Side-chain recognition between a minibinder and a DUF2171 protein

The target was a DUF2171 domain-containing protein from Deinococcus, and the binder was a 94-residue minibinder. All structures and binding effects described here were computed rather than measured.

Target sequence: MELDNDLVSGLPIICADDFIHGHAESVESEYLVTTPMEDGQRHFIPLNVVDHVDDGVYLNITSDELQQLL

Starting design: EEEIVKEVYYRFNQLIQELAKKYGVNPSGWIPIDDPDGSFENLPPPFRAIFKSFIRRARKIAEERGSITEEEIEKIMENAEKHLEYVIIREAKQ

The starting design laid its second and third helices against the target's strands and loops. Early in helix 2, binder P45 and A49 rested against target D55, with which binder R48 and K52 formed salt bridges. Binder A49 and I50 covered target P12, while binder I50, S53 and F54 gathered around target I20. S53 also hydrogen-bonded to the backbone of target D18, whose charge was met by binder R56 and K60. Binder R57 lay across target D18 and F19.

In helix 3, binder K82 paired with target E38, and binder H83 touched target I20 and hydrogen-bonded to target H23. Binder Y86 lay over target G10, H23 and T35, and binder R90 leaned on G10 while hydrogen-bonding to target S9. This design was the first running best, and all substitutions were made in the binder.

1. The loop substitution I33E left predicted binding essentially unchanged. Neither isoleucine nor glutamate kept a lasting contact with the target. Elsewhere, binder P46 settled against target L11, and binder K60 lost its salt bridge to target D18. The substitution was not kept.

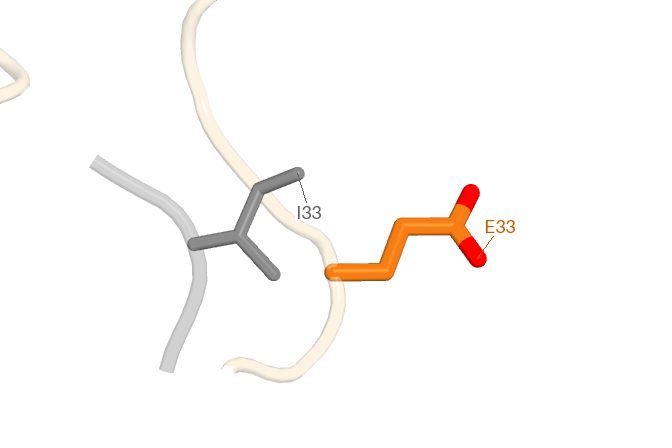
I33E is shown with the old binder laid onto the new pose, the old side chain gray and the new one orange; target residues, blue in close-ups, are too distant to appear here. The close-ups each come from a single predicted structure, whose polar contacts are dashed; the description keeps to bonds found in a majority of the models.

2. The design with K60N, K82H, H83T and V87N was predicted to bind more weakly. Binder N60 and H82 gave up the salt bridges to target D18 and E38. Binder T83 fitted against target P12, I20 and H23, and both its backbone and binder N87 hydrogen-bonded to H23. These new contacts apparently did not make up for what was removed, although the cost could not be assigned to one substitution.

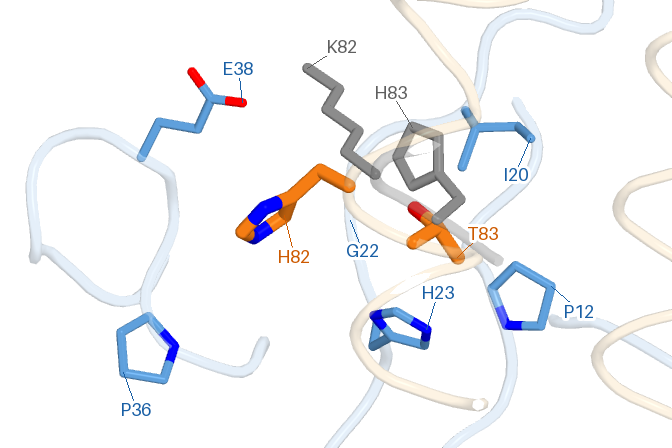
H83T and K82H are shown with target P12, I20, H23 and E38.

3. Together, P46I, K60R, Y86L and V87F were computed to be strongly unfavorable. No reliable bound arrangement emerged, so the new contacts could not be read. Removing the binder's tyrosine ring from target G10, H23 and T35 was one possible cause, and crowding by the larger residues at binder positions 46 and 87 was another.

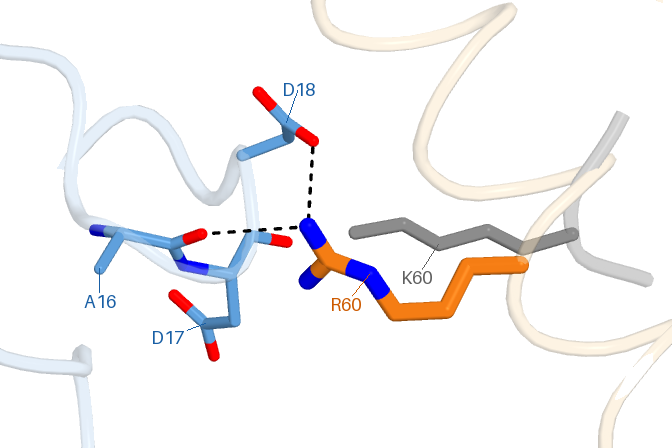
K60R is shown with target A16, D17 and D18.

4. R90Y was predicted to weaken binding. The arginine had hydrogen-bonded to target S9 and lain against target G10, whereas the tyrosine only grazed S9. This loop edge seemed better served by a long, flexible hydrogen-bond donor than by a rigid ring.

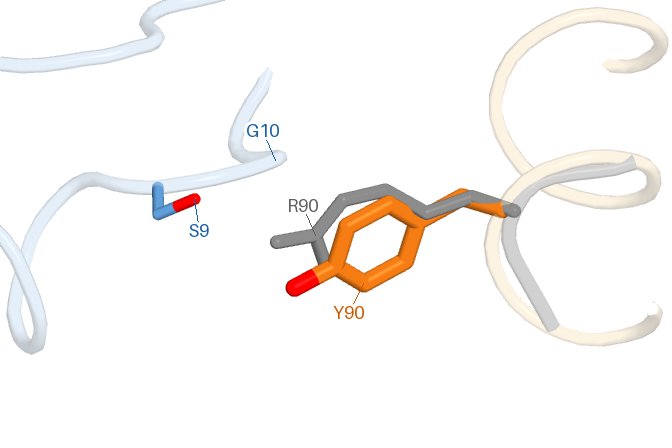
R90Y is shown with target S9 and G10.

5. With A49L, F54R, R57H and Y86F, predicted binding was greatly reduced. The binder could not be placed on the target with confidence. Its A49 had sat close against target P12 and D55, where leucine may have lacked room, and F54R put a charge at a position that had faced the nonpolar target I20. Neither explanation was tested separately.

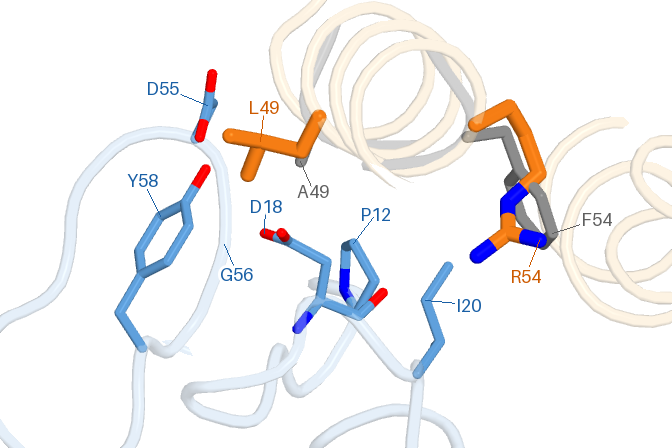
A49L and F54R are laid onto the earlier design's pose, near target P12, D18, I20 and D55.

6. The combination of P46W, R48Y, F54L and R56N was computed to be unfavorable. Binder W46 gained contact with target P12, but binder Y48 lost the salt bridge to target D55, and the smaller L54 no longer reached target I20. Binder N56 exchanged a salt bridge with target D18 for a hydrogen bond. The lost charge pairing and nonpolar contact probably outweighed anything the tryptophan added.

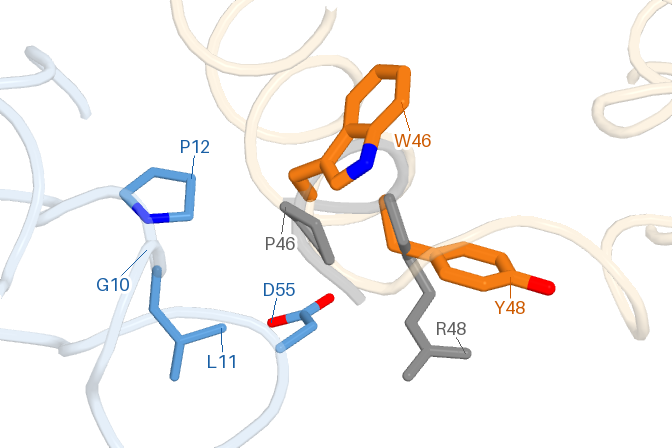
P46W and R48Y are shown with target G10, L11, P12 and D55.

7. S53F alone was predicted to weaken binding sharply. Phenylalanine touched target D18, F19 and I20 but could not reproduce serine's hydrogen bond to the D18 backbone. Binder I50 also came away from target I20, and binder R56 and R57 lost their close fit against D18. The ring appeared to act as a wedge, making contacts at its neighbors' expense.

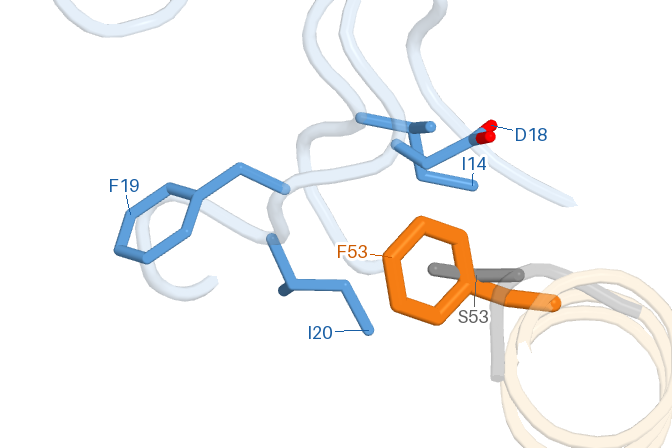
S53F is shown with target I14, D18, F19 and I20.

8. A design carrying P45A, P46Q, R56F and Y86N was predicted to bind far more weakly. It gave no dependable complex to inspect. The substitutions removed the binder's charge at position 56, opposite target D18, and its aromatic cover over target G10, H23 and T35. Replacing both prolines may also have reshaped the start of helix 2.

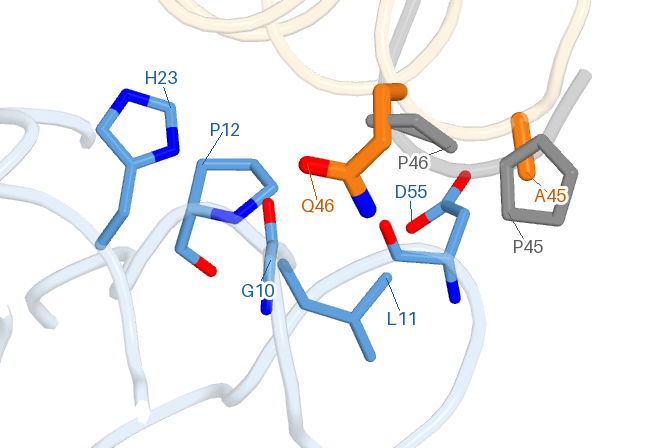
P46Q and P45A are laid onto the earlier design's pose, near target G10, L11, P12 and D55.

9. After V87L, predicted binding was about the same. Leucine rested against target H23, which the shorter valine had only brushed. However, binder R48 fitted less closely against target D55, binder A49 left target P12, and binder K60 lost its salt bridge to target D18. The gain and losses may have canceled, and the starting design remained the running best.

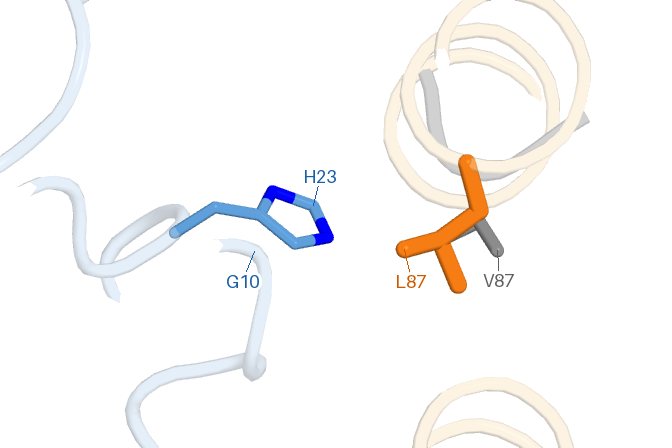
V87L is shown with target G10 and H23.

10. P45K, A49L, R56H and R90K were together computed to be highly unfavorable. The binding geometry became uncertain. As in design 5, leucine replaced the binder alanine beside target P12 and D55, again suggesting limited room. The loss of the arginines that had engaged target D18 and S9 could also have contributed.

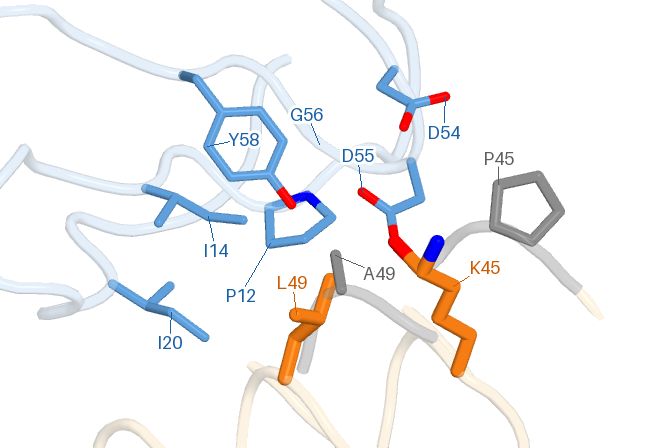
A49L and P45K are shown with target P12, D54, D55, G56 and Y58.

11. R56N was computed to be roughly neutral. Asparagine stayed against target D18 without the arginine's salt bridge, so that charge pair seemed dispensable. This also suggested that the penalty in design 6 had come mainly from its other substitutions. R56N was not carried forward.

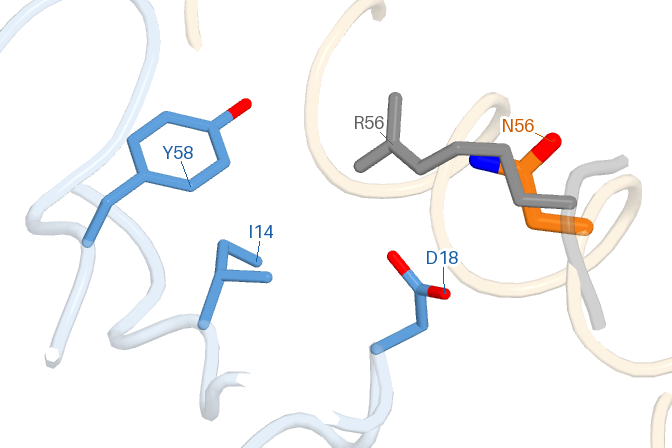
R56N is shown with target I14, D18 and Y58.

12. Predicted binding was much reduced by A49Y, F54Y, R57H and Y86Q. No well-defined complex was obtained. The same binder positions had been changed in design 5, with a similar result. Excess bulk beside target P12 and D55, a hydroxyl near target I20 and the missing ring over target H23 were all plausible causes.

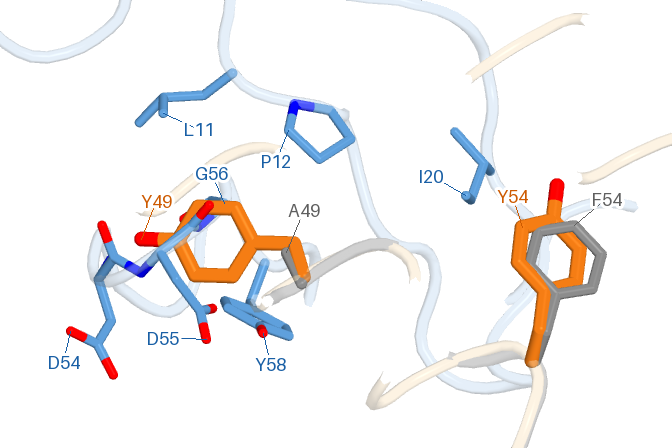
A49Y and F54Y are laid onto the earlier design's pose, near target P12, I20, D55 and Y58.

13. The design combining R48Q, A49V, K52I and R57Y was predicted to bind more weakly. Binder Q48 and I52 disengaged from target D55, although binder V49 still touched it. Binder Y57 spread over target D17, D18 and F19, and binder K60 reached target A16 and D17, while binder P45, I50 and S53 lost contacts. Gains along this loop apparently did not offset the losses, which included the charge pairing at D55.

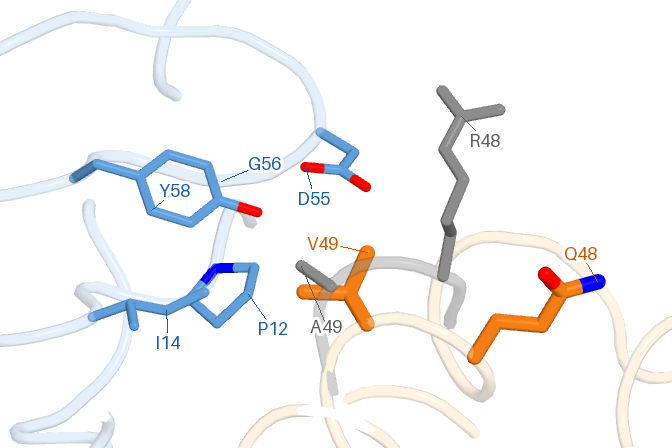
A49V and R48Q are shown with target P12, I14, D55, G56 and Y58.

14. On its own, R48N was computed to be unfavorable. The arginine had lain along target D55 and formed a salt bridge with it, whereas the short, neutral asparagine scarcely reached it. The same exchange had been tolerated at binder position 56, suggesting that charge pairing mattered more at target D55 than at target D18.

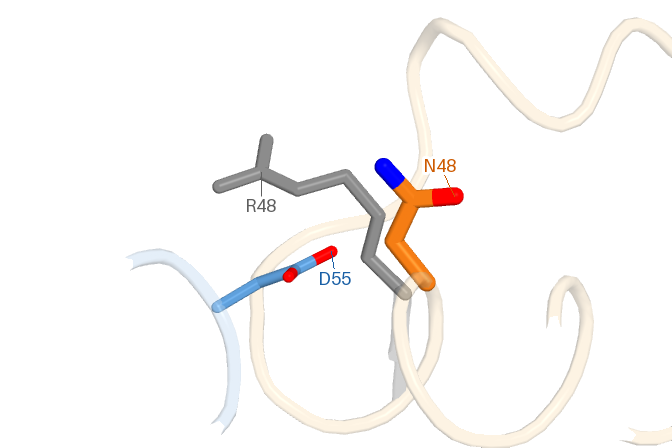
R48N is shown with target D55.

15. K52T was predicted to weaken binding. Threonine lost the lysine's salt bridge to target D55 and found no other partner, while the remaining contacts held. Taken with design 14, this implied that binder R48 and K52 each contributed and that neither could fully stand in for the other.

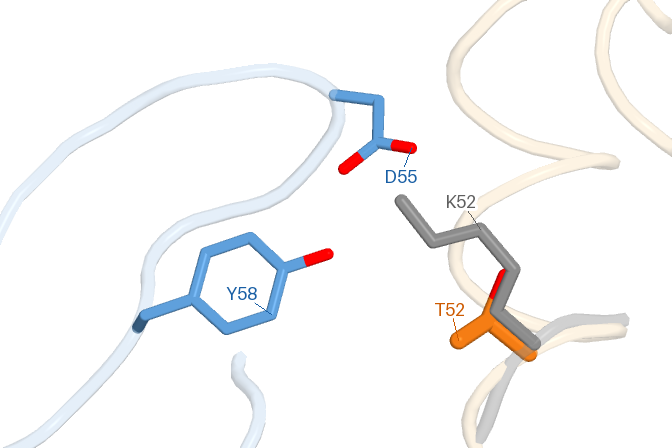
K52T is shown with target D55 and Y58.

16. With A49M, R56H, K60M and Y86W, the design was predicted to bind much more weakly. Its position on the target was unresolved. Since salt bridges to target D18 had been lost earlier at little cost, suspicion fell more on the larger side chains at binder positions 49 and 86, though neither was isolated.

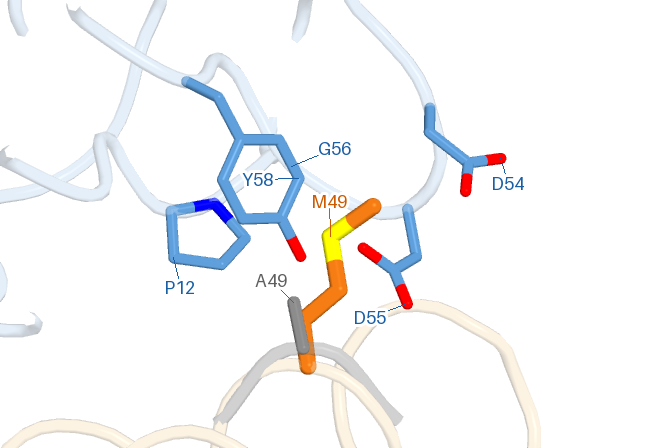
A49M is laid onto the earlier design's pose, near target P12, D54, D55, G56 and Y58.

17. The design with P46G, S53A, A62K and V87L was predicted to bind more tightly. Binder A53 traded serine's contacts with target D18 and I20 for a nonpolar contact with target I14. Binder L87 met target H23, to which binder H83 no longer hydrogen-bonded. Binder G46 only skimmed the target, and K62 stayed clear of it. As in design 9, binder A49 left target P12 and binder K60 lost its salt bridge. Because V87L alone had been neutral, the alanine's fit was a plausible source of the gain, but it was not tested alone. All four substitutions passed into the new running best.

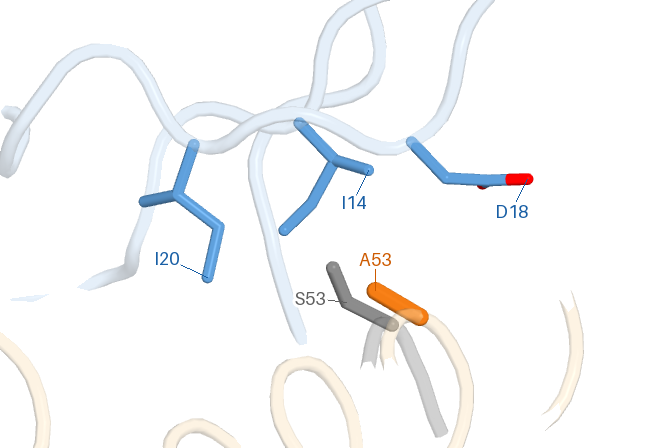
S53A is shown with target I14, D18 and I20.

18. Adding W30I to that design was predicted to strengthen binding. Neither side chain at this binder loop position engaged the target steadily, so the contacts did not explain the gain. An effect on the binder's own conformation was possible. This design became the running best.

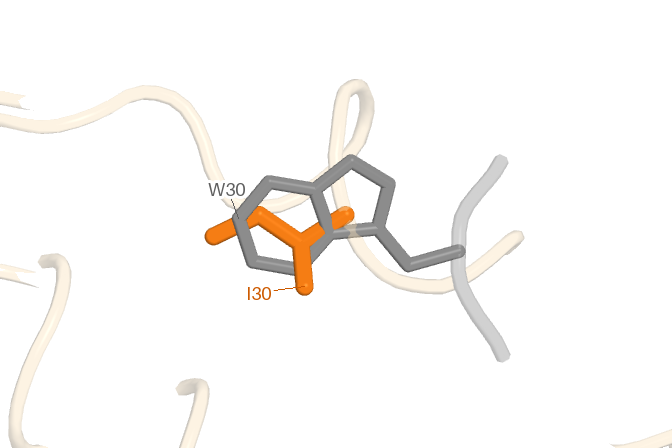
W30I is shown with no target residue near enough to be drawn.

19. K52R, K82Y, Y86F and L87V were together computed to be strongly unfavorable. Binder R52 preserved the salt bridge to target D55, but binder Y82 merely touched target E38, with no charge to pair with it. Binder F86 kept target H23 and T35 but lost target G10, and binder V87 drew back from H23. Binder R90 also lost a hydrogen bond to the backbone of target S9. The pattern suggested a loosening along helix 3, and the substitutions were discarded.

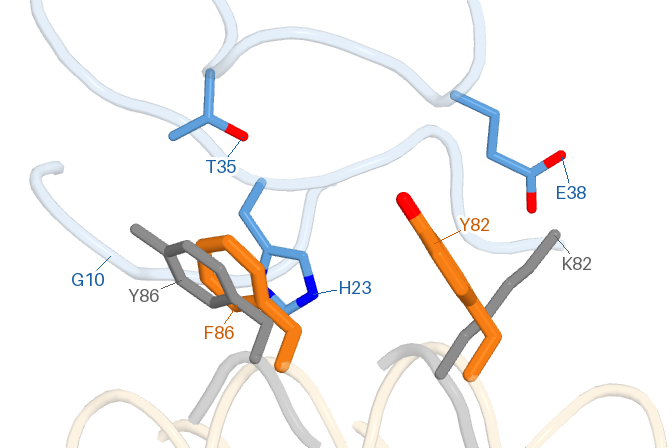
Y86F and K82Y are shown with target G10, H23, T35 and E38.

The best design overall was design 18, which carried W30I, P46G, S53A, A62K and V87L. It was predicted to bind more tightly than the starting design, through a confidently modeled interface.

Final design: EEEIVKEVYYRFNQLIQELAKKYGVNPSGIIPIDDPDGSFENLPPGFRAIFKAFIRRARKIKEERGSITEEEIEKIMENAEKHLEYLIIREAKQ

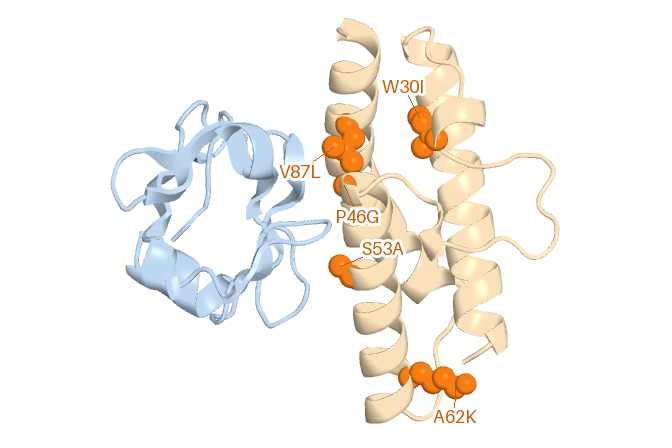
The whole final complex is shown with the target pale blue, the binder pale orange and the side chains that differ from the start as orange spheres.

Along helix 2, the predictions favored long, positively charged side chains at binder positions 48 and 52, opposite target D55. A short, neutral residue at either position reduced predicted binding, whereas individual salt bridges to target D18 appeared expendable. The favored designs kept the nonpolar binder residues I50 and F54 on the patch formed by target P12 and I20, with small residues beside them at positions 49 and 53, both alanine in the best design. The predictions argued against bulk there: phenylalanine at 53 was costly by itself, and every design that enlarged 49 fared worse, although always with other substitutions present.

Along helix 3, the predictions favored arginine over tyrosine at binder position 90, beside target S9. They also favored keeping binder Y86 over target G10, H23 and T35. Every design that replaced it fared far worse, even with another aromatic residue, though none changed it alone. On weaker evidence, they supported keeping binder K82 opposite target E38 and binder H83 against target I20 and H23, with valine or leucine acceptable at binder position 87. Overall, they favored paired charges at target D55 and a close nonpolar fit around target I20, without large side chains that displaced their neighbors.